Biochemist: The target is a bacterial YHYH domain-containing protein: MTTTSLIRSLTAAAAVLVAGCDSSSSDTMSGATGTETAGSETSGSETSGSDTSSTDTSDGGEGLHPAFAEFDVDNTDIYLDGDEVVLETNGLPNHTSPYWGSGHELYEEPVEGWEDNATPSLIPGYDGSFTLRVPGDPEIADTATETPLDVIGLSVSGAAIFNEQEGMGILTEGVAAGLDYSGGHIGPSRYHYHTEPKAITNDDDTLVGVLTDGFFIYGRKCASTGDYPDDLDAAGGHTSTTQHTDTPEYHYHIENILFLDSYYIIFDGDFQGSPGTVQ

The starting minibinder is: GQLDPDIDFDDPDVVKEVIERLEDGDLDSDDEDYILSIYDLAEELFKRLRRHLLEKQKLSKRQFENFIRIKRLIRRLDIQLAEIREEKRRREQ

The predicted pose of the binder on its target:
Amino acid sequence: MTTTSLIRSLTAAAAVLVAGCDSSSSDTMSGATGTETAGSETSGSETSGSDTSSTDTSDGGEGLHPAFAEFDVDNTDIYLDGDEVVLETNGLPNHTSPYWGSGHELYEEPVEGWEDNATPSLIPGYDGSFTLRVPGDPEIADTATETPLDVIGLSVSGAAIFNEQEGMGILTEGVAAGLDYSGGHIGPSRYHYHTEPKAITNDDDTLVGVLTDGFFIYGRKCASTGDYPDDLDAAGGHTSTTQHTDTPEYHYHIENILFLDSYYIIFDGDFQGSPGTVQ
Amino acid sequence: GQLDPDIDFDDPDVVKEVIERLEDGDLDSDDEDYILSIYDLAEELFKRLRRHLLEKQKLSKRQFENFIRIKRLIRRLDIQLAEIREEKRRREQ
């Protein structure tokens, strides 16, 4: 008597062979003058054309934030478009996982009892690519914004970050048991993380990624002190220096609170900035 | 305001009841001082719950639901404060 557990699987033509790194984004029709401003930059406003910024952060200061250098160069393409940072990703993790499937070079054998006797959805079966546009100079908004289901950010690996929910509620024990070593699994459209992605950060201060409001999220420890922060707000963020800036800035951390005795949820707060777009 | 100093944070149903008492306040009040008073209690509850969870390093699903619920109450109160402040600004125009 065989009981088959159906894993929710949506079709994705992730037959993106190797071409992920050459996504010739030649069609970069950035209608995107997204949020022009929060700009506490009060000096004038040349609002047409991205070349004409009167929000003068200084001519030498218009480069990408140094933290964006940590993002995987094969899986992501990151650039400025006016006041926004555009992050294009093939949506793939850059580490091993059982979700790659046996025969793949990044395949990792699952632990005993993981759903190895089902036909699981596999990363190559999906096209998980997306484009994230975030504020280039994010600011704390007047009110926080609830995170959606699906993408809430992009990790440095190239894969998406999701919030604490799966479907209509907080992760169950069954769903959590299906996460791989890096706290990720696949569905409905893409591989994504819910819990501390140990291939990226494992009880340390390593950059995890950027959320859709433009603020960075780090591991459980804070680079400014070398220890777990004790001053996080309700969203899991605070202002301090990081390994990427000498000037204190607001950023998030994974909370050092275990869920279900085994997991650390990446983000279970509300966006403190103004979220951009996901396409 | 004042929360009970003896809340049993090991019992998710006790924590849930405290949250429900705060939620039963008049969260749509246009009285800024009143909304701030609930906000201060909600933040105190949040900080005490977070400290308890950090010390236990183990968290049932029900206590995690309480933790999320209190964060959402805080957000609800922030929204109401913003509405009160916007209405004051409109009246001063």

Structural biologist: Every structure and outcome here is a prediction drawn from a modeled interface, not a measurement.

Biochemist: The first round is A82F. What happens?

Structural biologist: Binder Ala82, in helix 3, only grazes target Thr143. The variant ranks about the same, so the start remains the incumbent, our running best. The binder sits differently, and its Phe82 finds no lasting partner.

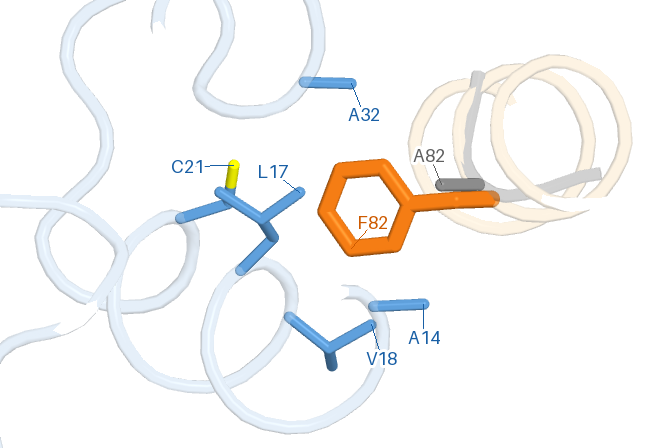
A82F near target Ala14, Leu17 and Val18, with the old binder overlaid on the new pose, the old side chain gray, the new orange and target residues blue. Dashes in these pictures mark polar contacts in a single prediction; the text counts only contacts that most of the models share.

Biochemist: What about F67R, in the same helix?

Structural biologist: Binder Phe67 rests against target Ile257. Arginine ranks worse, and no reliable pose emerges. A charge probably suits that hydrophobic neighbor poorly.

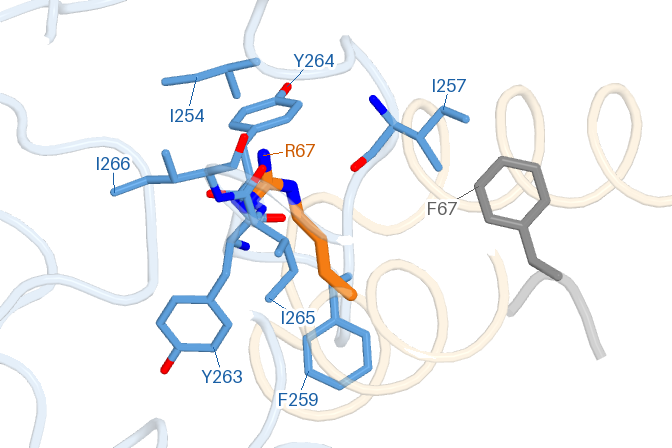
F67R beside target Ile257, Phe259 and Ile265.

Biochemist: And R75Y?

Structural biologist: Binder Arg75, also in helix 3, touches target Ala144 and forms salt bridges with Glu146 and Asp270. Tyrosine ranks better, giving a new incumbent. In a shifted pose, it lies against target Ala144, Ala234 and Asp270 and hydrogen-bonds to the Ala235 backbone. Binder Lys61 reaches target Ile170, while binder Arg72 pairs with target Asp270, perhaps compensating for the lost charge.

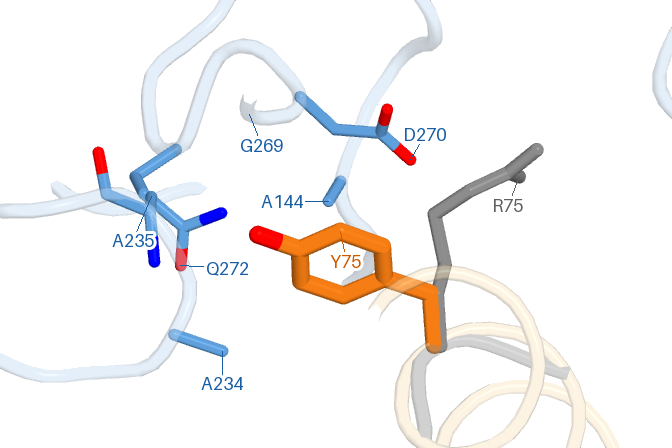
R75Y among target Ala144, Ala234, Ala235 and Asp270.

Biochemist: How does F64Y fare?

Structural biologist: Binder Phe64, in helix 3, nestles among target Glu164, Ile170, Phe259, Ile265 and Asp268. The ranking hardly moves, and the incumbent stays. Tyrosine keeps most of that packing and hydrogen-bonds to target Asp268, but binder Gln57 loses its bond to the target's Asn256 backbone. Gain and loss may cancel.

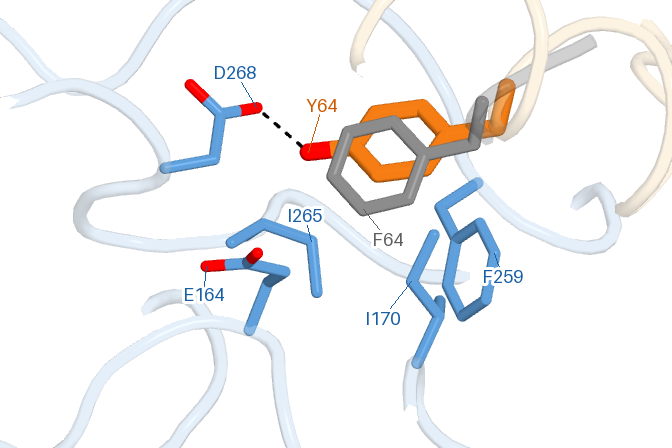
F64Y with target Ile170, Phe259, Ile265 and Asp268.

Biochemist: What does Y75Q do?

Structural biologist: It replaces the binder ring lying against target Ala144, Ala234 and Asp270. The result ranks worse, with no dependable placement. Glutamine plausibly offers neither tyrosine's broad surface nor arginine's charge.

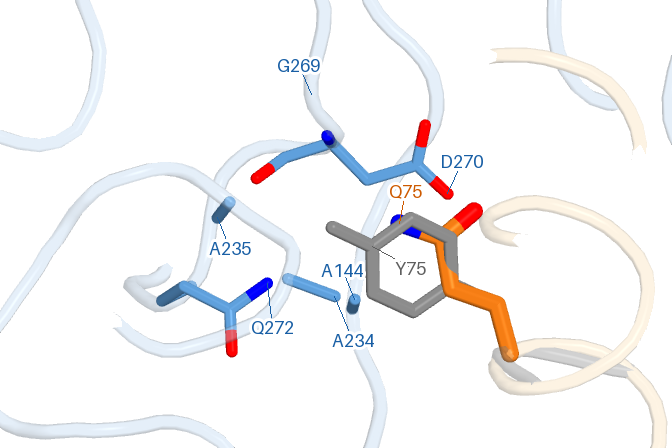
Y75Q near target Ala144, Ala234 and Asp270.

Biochemist: Suppose D26Y and R50I come together?

Structural biologist: Binder Asp26, in a loop, has no consistent target contact. Binder Arg50, in helix 2, pairs with target Glu255 and hydrogen-bonds to the backbone of Leu232 and Asp233. This variant ranks far worse, and its pose is uncertain. Isoleucine cannot make those polar links, a likely cause, though neither mutation is tested alone.

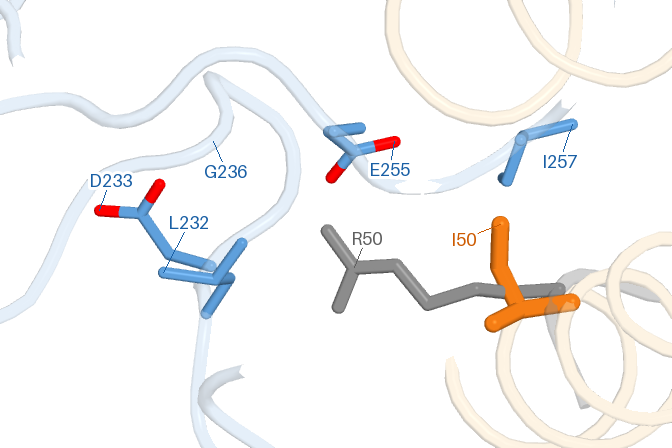
R50I beside target Leu232, Asp233 and Glu255.

Biochemist: And F64W with I68V?

Structural biologist: Binder Phe64 occupies the patch around target Phe259, and its helix 3 neighbor Ile68 touches target Asp268. Together the mutations rank far worse, leaving no convincing pose. Tryptophan may crowd the patch, or valine may fall short of its partner; the effects cannot be separated.

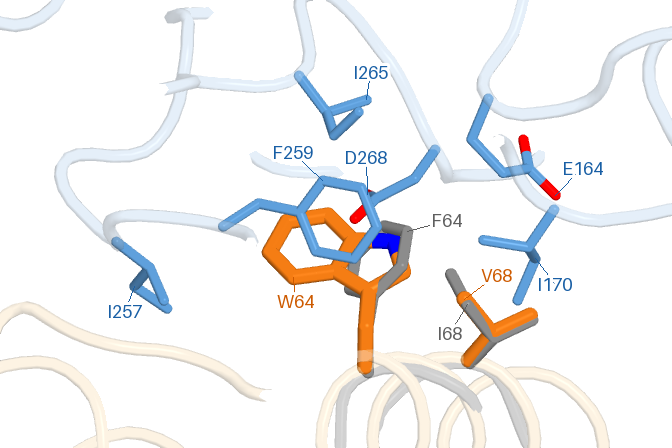
F64W and I68V among target Ile170, Phe259 and Asp268.

Biochemist: What comes of R72Y?

Structural biologist: From helix 3, binder Arg72 forms salt bridges with target Glu146 and Asp270. Tyrosine ranks far worse than the incumbent. The complex cannot be modeled with confidence, but with Arg75 already gone, the binder may depend on this positive charge to meet those acids.

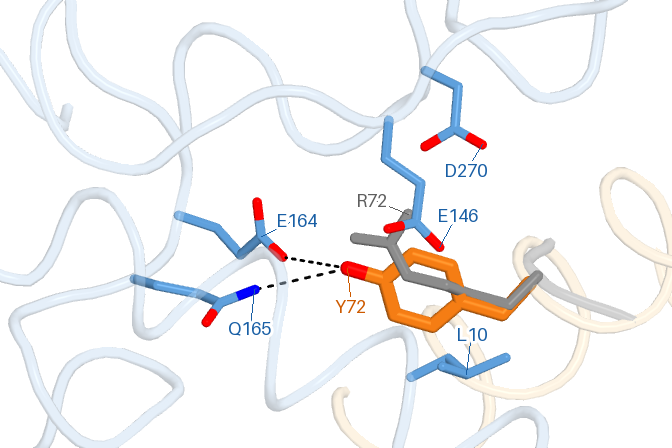
R72Y near target Glu146, Glu164 and Asp270.

Biochemist: How about G25L plus L59M?

Structural biologist: Both lie in binder loops. Gly25 has no regular partner, while Leu59 touches target Ile257 and Phe259 and makes backbone hydrogen bonds with target Leu258 and Leu260. The pair ranks roughly level with the incumbent and is not kept. Methionine preserves those contacts. As the pose shifts, binder Arg50 gains contacts while binder Phe67 and Tyr75 lose some, possibly an even trade.

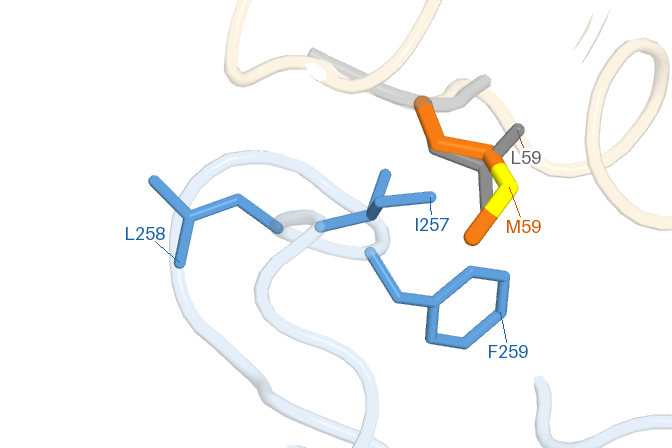
L59M beside target Ile257, Leu258 and Phe259, with the old binder overlaid on the new pose.

Biochemist: And L59M alone?

Structural biologist: Binder Leu59 starts from the same contacts along target Ile257 to Leu260. This time the variant ranks better and becomes the incumbent. Methionine keeps the same partners, and binder Ile68 now reaches target Glu164. The more flexible side chain may settle more comfortably, and the comparison suggests that G25L offsets the benefit.

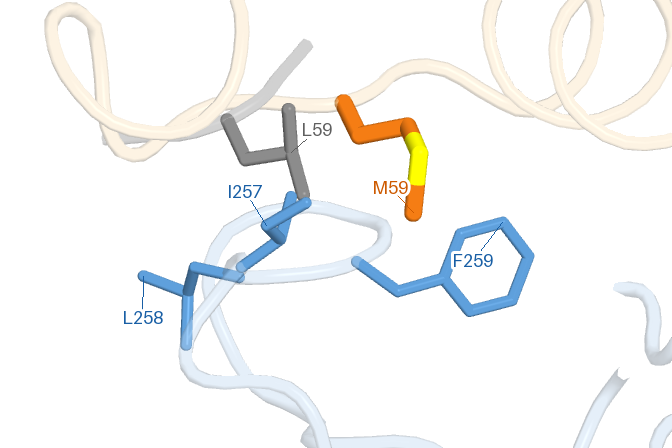
L59M with target Ile257, Leu258 and Phe259.

Biochemist: Where do F46Y and R50L together land?

Structural biologist: In helix 2, binder Phe46 leans on target Asp233 and Ala234, while binder Arg50 touches target Leu232 and pairs with Glu255. The combination ranks far worse, without a trustworthy pose. Losing that salt bridge is again a suspect, although the added hydroxyl could also contribute.

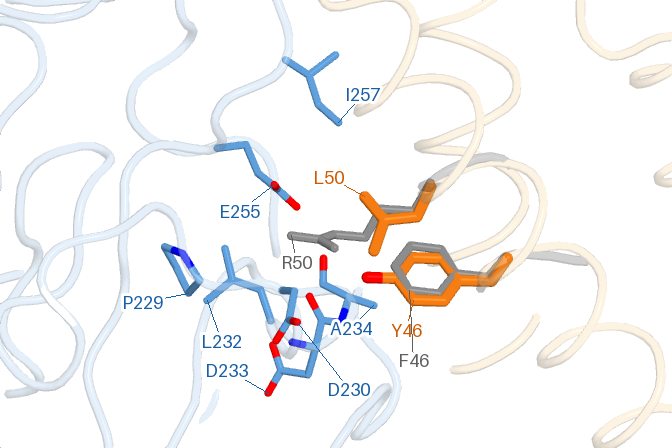
F46Y and R50L near target Leu232, Asp233, Ala234 and Glu255.

Biochemist: What about L53S with F64V?

Structural biologist: Binder Leu53, in helix 2, meets target Ile257, and binder Phe64 sits among target Ile170, Phe259 and Ile265. A far worse ranking follows, and the binder's placement is unclear. Both mutations remove nonpolar surface, which probably leaves these hydrophobic residues poorly covered, but neither can be blamed individually.

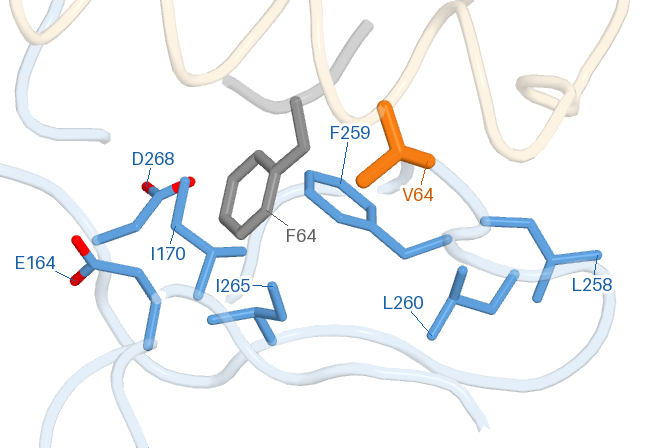
F64V among target Ile170, Phe259 and Ile265.

Biochemist: And L49I with A82F?

Structural biologist: Neither binder Leu49, in helix 2, nor Ala82 holds a steady target contact in the incumbent. The pair ranks better and is carried forward. In a shifted pose, binder Phe82 lies against target Asp142 and Thr143, and binder Tyr75 gains a hydrogen bond to the target's Ala234 backbone. The extra packing may help, but A82F alone makes little difference to the starting design, so any benefit seems to depend on context.

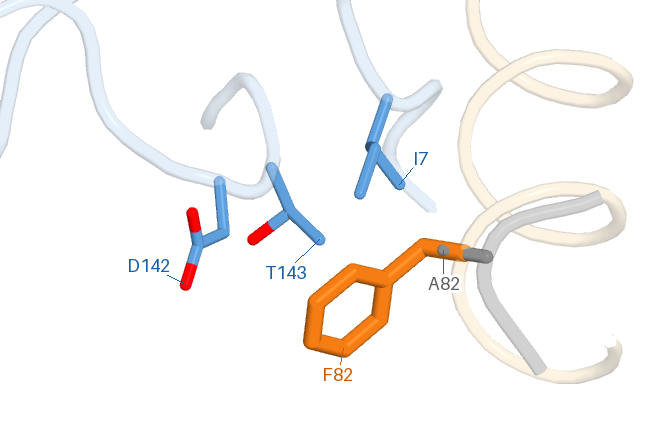
A82F beside target Ile7, Asp142 and Thr143.

Biochemist: What does I68H bring?

Structural biologist: Binder Ile68 presses against target Glu164 and Asp268. Histidine ranks far worse, despite hydrogen-bonding to Glu164 and the Asp268 backbone. The pose moves, and binder Arg50 loses a bond to the target's Pro229 backbone. The new polar bonds may not repay the cost of burying histidine in place of an aliphatic side chain.

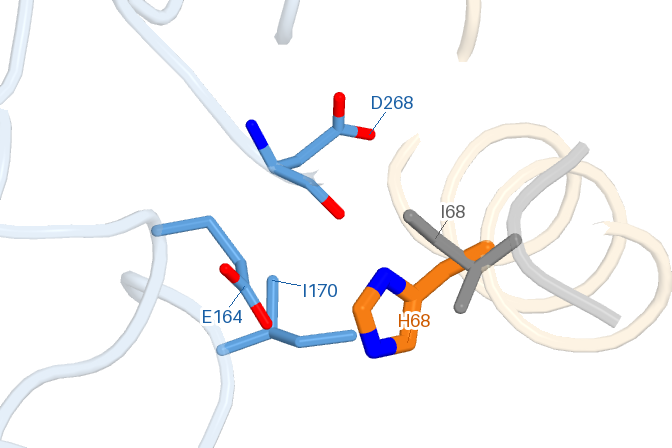
I68H with target Glu164, Ile170 and Asp268.

Biochemist: How do I68L and Y75R do together?

Structural biologist: Binder Ile68 again touches target Glu164 and Asp268, while binder Tyr75 contacts target Ala144, Ala234, Ala235 and Asp270. This variant ranks better and takes over as incumbent. Binder Leu68 additionally reaches target Ile170. The restored Arg75 forms salt bridges with target Glu146 and Asp270 as binder Arg72 gives them up, and binder Tyr39 gains a hydrogen bond to target Thr11. Fuller packing or rearranged charge pairing could explain the gain, so neither mutation gets sole credit.

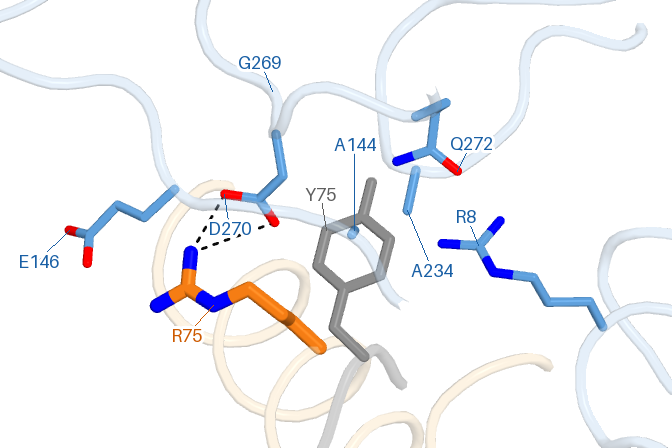
Y75R near target Ala144, Glu146 and Asp270.

Biochemist: Which design is best overall?

Structural biologist: That incumbent, which differs from the start by L49I, L59M, I68L and A82F. It ranks far better than the start, and its interface is confidently predicted.

Its sequence is: GQLDPDIDFDDPDVVKEVIERLEDGDLDSDDEDYILSIYDLAEELFKRIRRHLLEKQKMSKRQFENFLRIKRLIRRLDIQLFEIREEKRRREQ

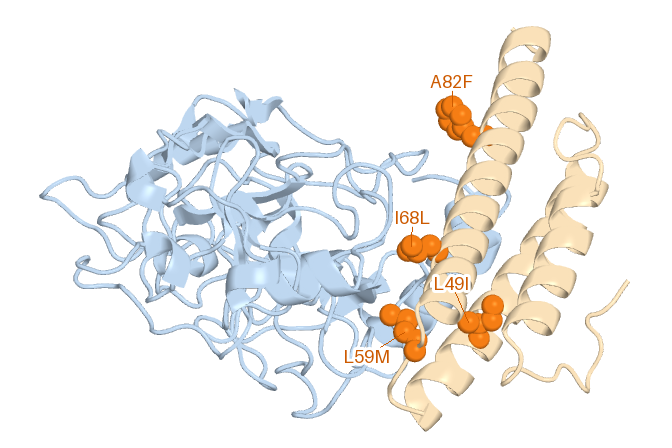
The whole final complex, with the target pale blue, the binder pale orange and side chains that differ from the start as orange spheres.

Biochemist: So what does this target want from a binder?

Structural biologist: The predictions favor a hydrophobic center. Binder Leu53, Leu54 and Met59 cover target Ile257, with the Met59 backbone bonded to target Leu258 and Leu260. Binder position 64 suits a phenylalanine-sized ring, and 68 an aliphatic side chain such as leucine, both against target Ile170.

Around that center, they favor positive charges facing acids: binder Arg50 at target Glu255, binder Lys71 at target Asp268, and an arginine at binder position 72 or 75 for target Glu146 and Asp270. Binder Phe46 and Phe82 add peripheral packing, and the end of helix 3 meets target Ser5 to Arg8.

They disfavor arginine at binder position 67, histidine at 68, glutamine at 75, and tyrosines at both 72 and 75. Replacing Arg50, making position 53 polar or greatly resizing 64 also looks risky, though that evidence comes only from paired mutations.